Interviewer: The target is 50S ribosomal protein L29 from a Micrarchaeota archaeon: MAVIKKNELKEMSAKAAQAKIADLEKAILELHGEGKREKVKPLRRTIAKLKTHIGQVMASTGEKPKV

The starting antibody Fv, numbered sequentially along each chain, is: VH: QVQLQQPGAELVKPGASVKLSCKASGYTFTDYIMHWVKQRPGRGLEWIGRINGGSGDTKYNEKFKSKATLTVDKPSSTAYMQLSSLTSEDSAVYYCARGYYDSGSAFLYWGQGTTLTVSS VL: QAVVTQESALTTSPGETVTLTCRSSTGAITENHVINWVQEKPDHLFTGLIGGISTRAPGVPARFSGSLIGDKAALTITGAQTEDEAIYFCALLYNYRWVFGGGTKLTVL

Structure prediction before any mutation:
Amino acid sequence: MAVIKKNELKEMSAKAAQAKIADLEKAILELHGEGKREKVKPLRRTIAKLKTHIGQVMASTGEKPKV
Amino acid sequence: QVQLQQPGAELVKPGASVKLSCKASGYTFTDYIMHWVKQRPGRGLEWIGRINGGSGDTKYNEKFKSKATLTVDKPSSTAYMQLSSLTSEDSAVYYCARGYYDSGSAFLYWGQGTTLTVSS
Amino acid sequence: QAVVTQESALTTSPGETVTLTCRSSTGAITENHVINWVQEKPDHLFTGLIGGISTRAPGVPARFSGSLIGDKAALTITGAQTEDEAIYFCALLYNYRWVFGGGTKLTVL
Repeated sequence: MAVIKKNELKEMSAKAAQAKIADLEKAILELHGEGKREKVKPLRRTIAKLKTHIGQVMASTGEKPKV
Repeated sequence: QVQLQQPGAELVKPGASVKLSCKASGYTFTDYIMHWVKQRPGRGLEWIGRINGGSGDTKYNEKFKSKATLTVDKPSSTAYMQLSSLTSEDSAVYYCARGYYDSGSAFLYWGQGTTLTVSS
Repeated sequence: QAVVTQESALTTSPGETVTLTCRSSTGAITENHVINWVQEKPDHLFTGLIGGISTRAPGVPARFSGSLIGDKAALTITGAQTEDEAIYFCALLYNYRWVFGGGTKLTVL
């Protein structure tokens, strides 16, 4: 849970969460290129939490998106 | 044209239950989230909960978890809210409102509200 | 846990610009938050105005705009009209649940 604050997630929009995921994916690519694969797991866990959060925000607002 | 039709009034006795309806038209009911909102004079608006018109999945304000039960009837495109163990504190106007993902809106289209009176 | 606070009443005149604000007890409202603005006209007539921070709903007149001012969300009516006399609510999405403010009664004289 180290990469994102619990209170920040409680209020975060889906758009903000998507942007954070993109930043973390870039960070993972950099760690792979530097041979630091052991540091990737916390970032992947954070991405999974952000993806779950996006689904919950969409369910809390409105319309199911199309494709 | 999106429309949410609610009965104008309900009169019920304390201790009873009531099932308030919200009939939707003008859109694909099962694709959207329906919200329920309580309004009392001088108390503003309170969000009660929401339900997915397709899956029936619900989320509630903790204050209303033991009071309200949300359901849907997909064939009639109708959302329902059951209120149990009614007291005078439940006298209010109750609205259904439909969300809209593209604008980040939960409360875009509203029913005209049902005025619930809980009286001996 | 979140408490959302709005001005209780504001007065403006036709043609003037008026700004309504929405504050959260959990901290500053930012572009990463989800705020809805709704309008209540007489006899319980509710209409959604703004989703997200600034996204105008379909059919809402362009004089209504959503923004951030300091730590607060804001609804600005540029060139207020007499039909804009109404109660305006903001709502904040917090922990997948909605919290309404107390509403601002706008009088247009």

Designer: All structures and binding effects here are computed, and only experiments could confirm them.

Interviewer: The first round is heavy-chain Y101D, in CDR-H3. What does the tyrosine touch, and what happens?

Designer: It lies against the target's M58, E63 and P65. The substitution is predicted to boost binding, giving us a new working design. The aspartate has no stable contact, but heavy-chain Y32 now reaches target K64, and heavy-chain I33 reaches T61 and E63. Removing the ring may let this target loop settle against CDR-H1.

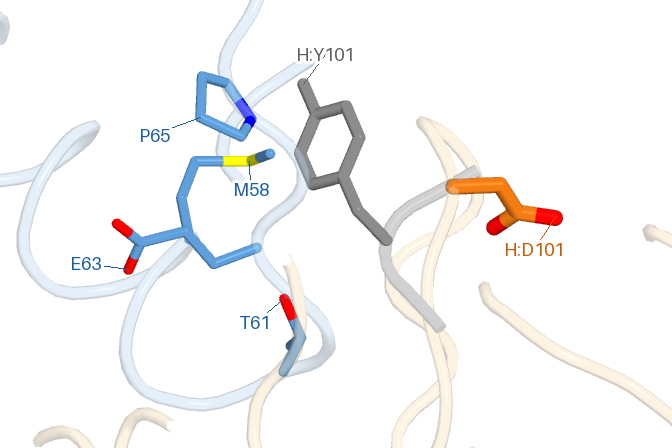
Heavy-chain Y101D near target M58, T61, E63 and P65, with the old side chain gray, the new one orange and target residues blue. The close-ups each come from a single predicted structure, whose polar contacts are dashed; the text counts only contacts that most of the models share.

Interviewer: What about heavy-chain D31H with light-chain Y94A?

Designer: D31 grazes the target's G62 through P65, while Y94 rests on its K10 and E11. Computed binding goes down, so neither is kept. No reliable pose emerges; losing the ring's surface or the negative charge near K64 could be responsible.

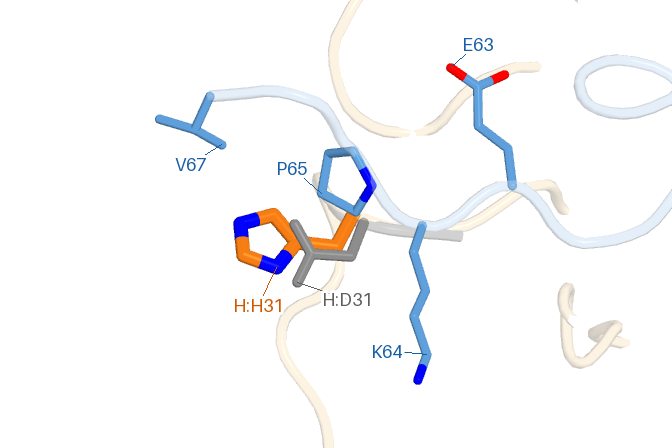
Heavy-chain D31H beside target E63, K64, P65 and V67.

Interviewer: And light-chain Y94W/Y96D?

Designer: Y94 covers target K10 and E11. Y96 hydrogen-bonds to target H53, lies along Q56 and V57, and bonds to S60 through its backbone. The pair is predicted to destabilize the complex severely and is dropped. The pose is uncertain, but aspartate probably cannot cover the helix as tyrosine does, and tryptophan may fit poorly.

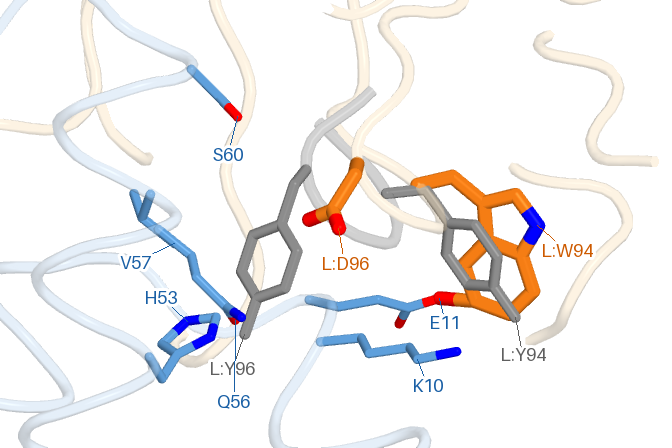
Light-chain Y94W/Y96D with target K10, E11, H53, Q56, V57 and S60.

Interviewer: What does heavy-chain Y100D/S103G do?

Designer: Y100 only brushes target G62, and S103 has no consistent contact. Computed binding goes up, and both join the working design. D100 makes a backbone-to-backbone hydrogen bond with G62, and G103 skims target V57, M58 and T61. Heavy-chain Y32 loses K64 and light-chain Y96 loses V57. Smaller residues may let CDR-H3 approach more closely, though neither substitution can be credited alone.

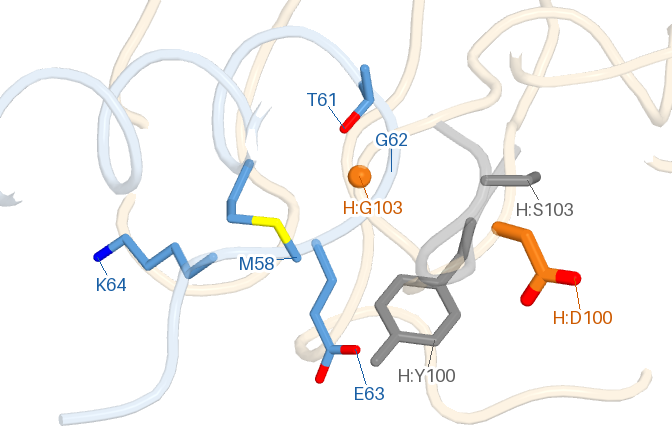
Heavy-chain Y100D/S103G near target M58, T61, G62, E63 and K64.

Interviewer: How about heavy-chain I33V/S105T with light-chain Y96I?

Designer: I33 sits against target A59, T61, G62 and E63, with a backbone bond to G62. S105 lightly touches T61 and G62, and Y96 engages H53, Q56 and S60. Computed binding falls steeply, and the set is discarded. There is no trustworthy pose, but valine offers less nonpolar surface, and isoleucine lacks a hydroxyl for H53.

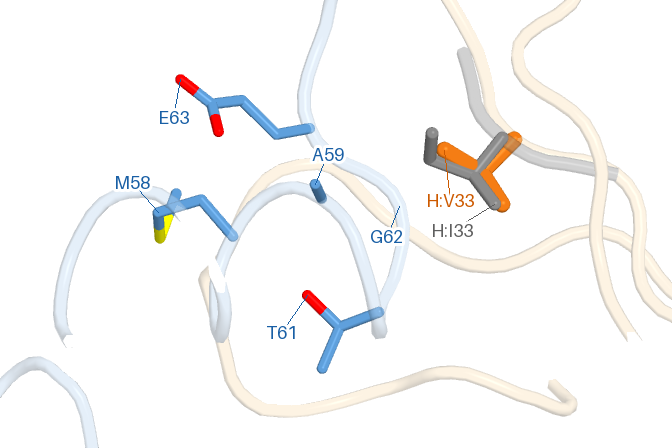
Heavy-chain I33V among target M58, A59, T61, G62 and E63.

Interviewer: Next is heavy-chain H35N with light-chain H33Y/V34Y.

Designer: H35 hydrogen-bonds to the target's T61 backbone. H33 bonds to and rests on target E11, and V34 touches S13. These substitutions are predicted to diminish binding greatly, so the working design stands. With the pose unresolved, I can only suspect disrupted hydrogen bonds or crowding by the tyrosines.

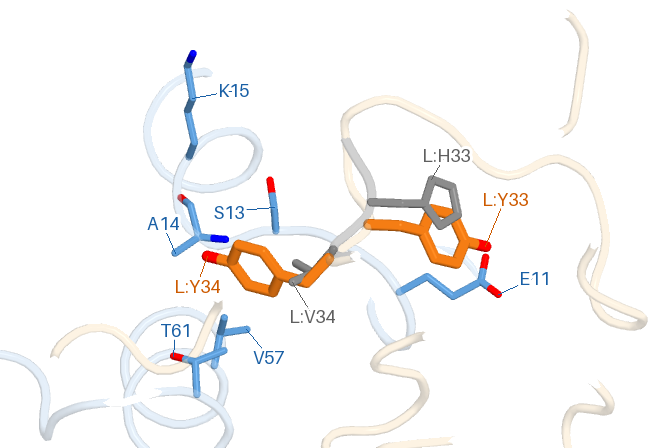
Light-chain H33Y/V34Y overlaid on the working design's pose, with target E11, S13, A14, K15, V57 and T61.

Interviewer: What about light-chain R97T alone?

Designer: This CDR-L3 arginine has no lasting contact with the target. Computed binding is essentially unchanged, and arginine stays for now. Threonine makes no contact either, which probably explains the indifference, although light-chain L93 loses target S60.

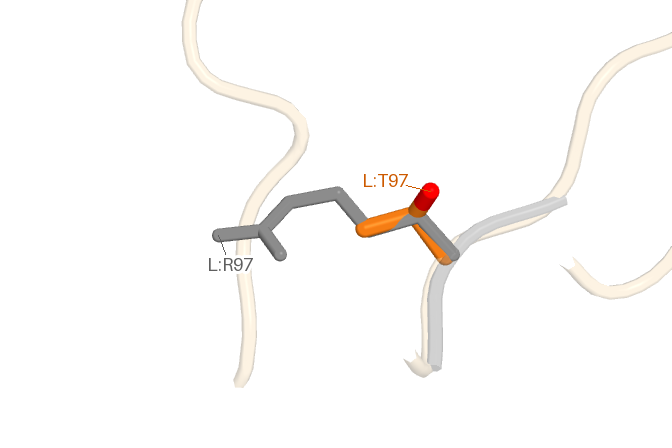
Light-chain R97T, with no target residue close enough to draw.

Interviewer: And heavy-chain L108V?

Designer: L108, in CDR-H3, also has no regular target contact. The substitution is predicted to destabilize the complex and is not kept. Valine stays clear of the target too, yet heavy-chain I33 loses T61 and heavy-chain D100 loses its bond to G62. That suggests an indirect effect on loop shape.

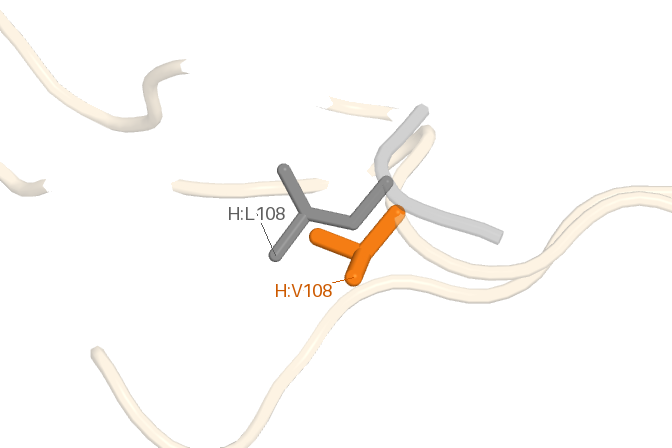
Heavy-chain L108V, with no target residue near enough to show.

Interviewer: What comes of heavy-chain D100E/D102N?

Designer: D100 has its backbone bond to target G62, and D102 grazes M58. Computed binding goes down, so both aspartates remain. The replacements keep those same contacts, which leaves the decline unexplained.

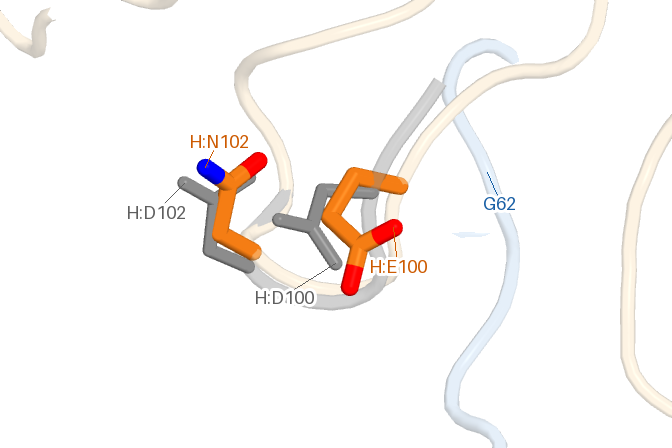
Heavy-chain D100E/D102N with target G62.

Interviewer: Then heavy-chain H35S/G103W with light-chain L92N?

Designer: H35 bonds to the target's T61 backbone, G103 skims V57, M58 and T61, and L92 just reaches E11. The combination is predicted to diminish binding sharply and is set aside. No dependable pose results. Serine may be too short to reach T61, and tryptophan may crowd the helix.

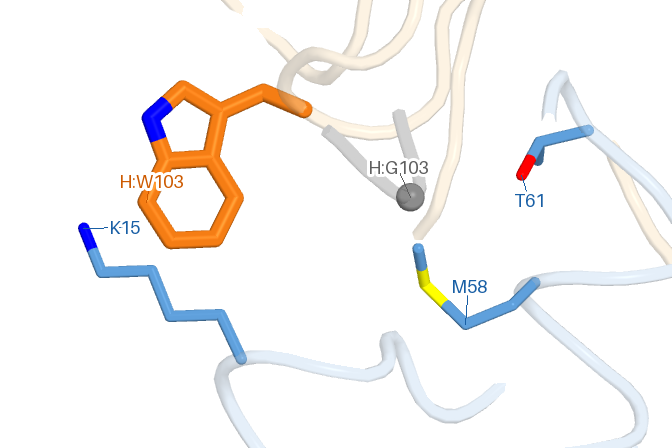
Heavy-chain G103W superimposed on the working design's pose, with target K15, M58 and T61.

Interviewer: What happens with heavy-chain R50P?

Designer: R50, in CDR-H2, leans on target A59 and hydrogen-bonds to its backbone. Computed binding drops, and arginine stays. Proline cannot donate that bond and hardly meets A59. Heavy-chain I33 and D100 lose their bonds to G62, and light-chain L93 loses S60. Heavy-chain D31 gains a salt bridge to K64 and light-chain Y96 regains V57, but these apparently do not compensate.

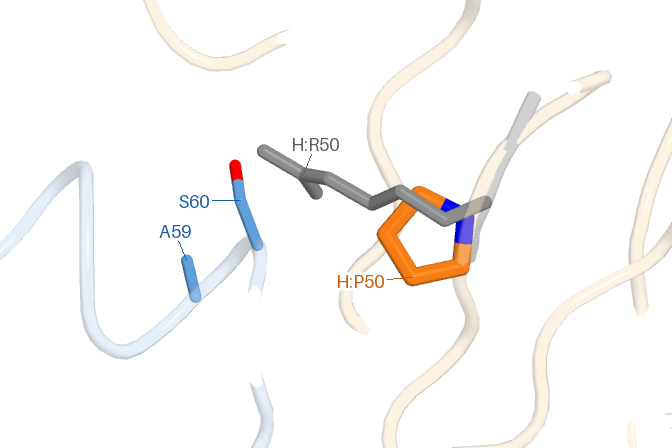
Heavy-chain R50P beside target A59 and S60.

Interviewer: How does heavy-chain G104E/L108A with light-chain R97T fare?

Designer: G104 brushes target T61, while the other two have no stable contact. This set is predicted to stabilize the complex and enters the working design. E104 lightly touches T61 and target K15, whose positive charge may suit it; A108 and T97 remain out of contact. Heavy-chain Y32 regains K64, while light-chain L93 and Y96 lose their S60 contacts. R97T alone was neutral, so the heavy-chain pair may matter more. Since valine at 108 fared worse, smaller is not simply better there.

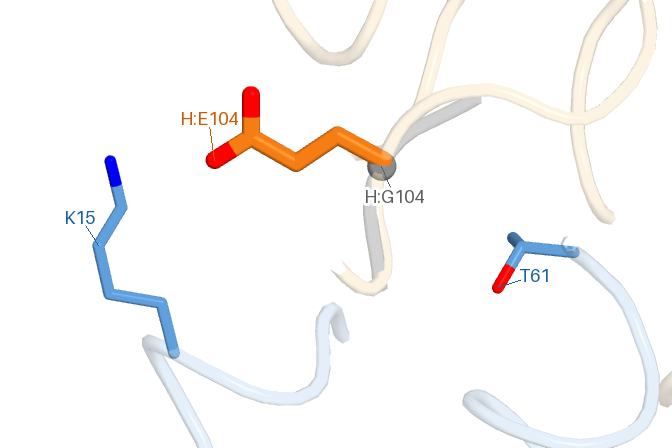
Heavy-chain G104E near target K15 and T61.

Interviewer: What about heavy-chain M34Y with light-chain V34I?

Designer: M34 has no steady hold on the target, and V34 rests against its S13. The pair is predicted to diminish binding and is left out. Tyrosine adds no contact, isoleucine keeps S13, and light-chain L93 regains S60, but heavy-chain D100 loses its G62 bond. The added bulk may shift neighboring loops.

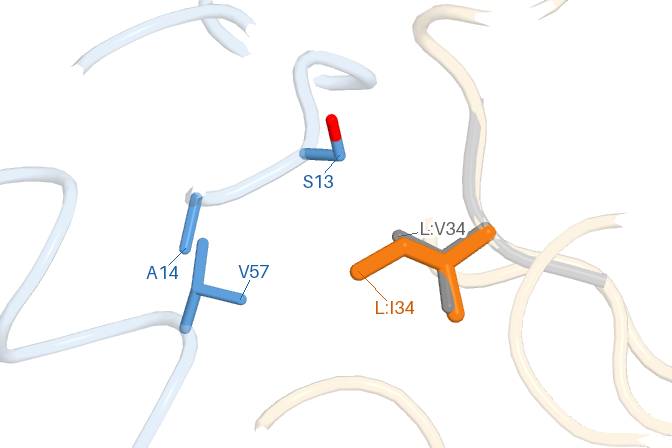
Light-chain V34I with target S13, A14 and V57.

Interviewer: And heavy-chain G99D?

Designer: G99 lies just within reach of target T61 and G62. Computed binding plunges, so glycine is retained. The variant has no convincing pose. There is probably little room here for a side chain, particularly a charged one.

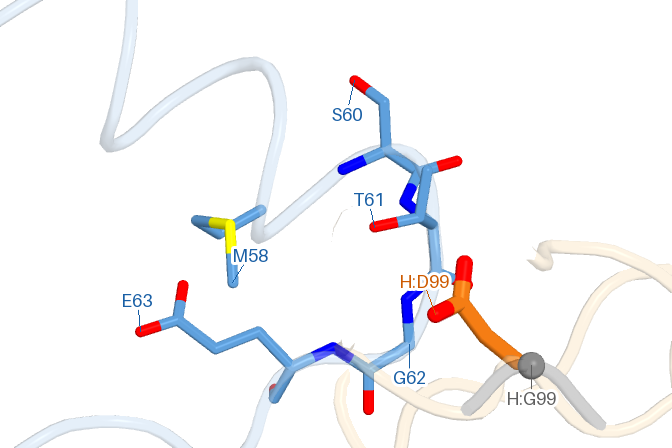
Heavy-chain G99D laid over the working design's pose, with target M58, S60, T61, G62 and E63.

Interviewer: What does heavy-chain S105D/A106Y do?

Designer: S105 grazes target T61 and G62, and A106 nestles against T61. The pair is predicted to destabilize the complex greatly and is not adopted. The pose is again uncertain, but a charge and a large ring may both be hard to accommodate around T61.

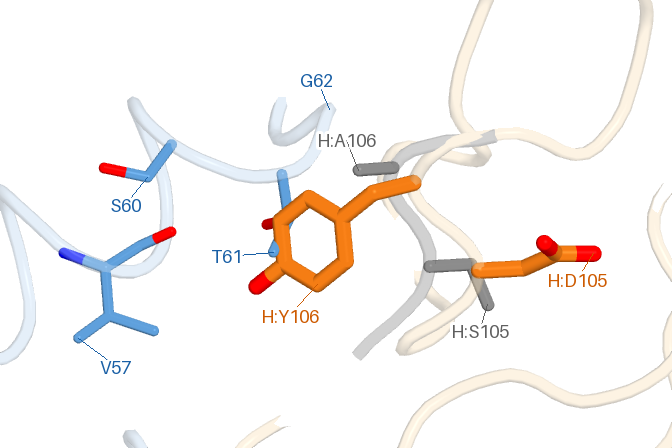
Heavy-chain S105D/A106Y overlaid on the working design's pose, with target V57, S60, T61 and G62.

Interviewer: How about heavy-chain E104Y/S105T with light-chain H33N?

Designer: E104 brushes target K15 and T61, S105 brushes T61 and G62, and H33 both bonds to and rests on E11. Computed binding goes down, and the working design is unchanged. Y104 lies against K15, T105 keeps the light contacts, and N33 keeps the hydrogen bond but not the packing. Heavy-chain D101 gains E63, while heavy-chain Y32 loses K64. Losing the charge near K15 or the ring against E11 could contribute.

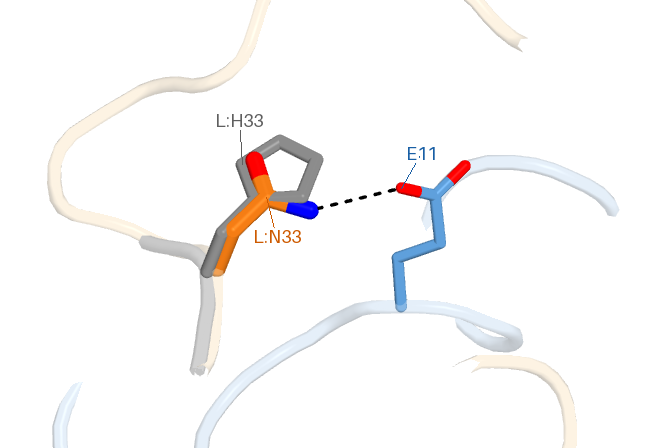
Light-chain H33N beside target E11.

Interviewer: Which design is best overall?

Designer: The one carrying heavy-chain Y100D/Y101D/S103G/G104E/L108A and light-chain R97T. Its predicted binding is far better than the start's, with moderate confidence in the modelled interface. Its sequence is: VH: QVQLQQPGAELVKPGASVKLSCKASGYTFTDYIMHWVKQRPGRGLEWIGRINGGSGDTKYNEKFKSKATLTVDKPSSTAYMQLSSLTSEDSAVYYCARGDDDGESAFAYWGQGTTLTVSS VL: QAVVTQESALTTSPGETVTLTCRSSTGAITENHVINWVQEKPDHLFTGLIGGISTRAPGVPARFSGSLIGDKAALTITGAQTEDEAIYFCALLYNYTWVFGGGTKLTVL

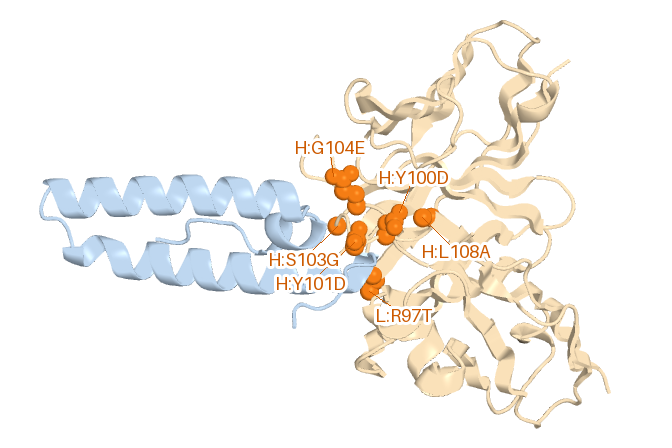
The final complex, with the target pale blue, the binder pale orange and side chains that differ from the start as orange spheres.

Interviewer: So what does this target want from a binder?

Designer: The predictions favor a close fit around the target's A59 through K64, where a helix ends in a loop. Heavy-chain R50 and H35 and light-chain W98 supply side-chain hydrogen bonds to its exposed backbone. Heavy-chain I33 and A106 provide compact nonpolar surface, while heavy-chain D100 bonds backbone-to-backbone with G62, and heavy-chain D31, Y32 and D101 meet K64.

On the light chain, they favor keeping aromatic Y94 against target K10 and E11, and Y96 against H53 and Q56. Polar T26 and H33 bond to E11, and the backbones of N32 and N95 bond to S13 and K10.

In CDR-H3, the favored pattern is aspartate at 100 and 101, glycine at 99 and 103, glutamate at 104 and small residues at 105 and 106, though much of this evidence comes from grouped substitutions. Avoid crowding target T61, removing side chains that bond to the target's backbone, or assuming that a residue out of contact is free to change.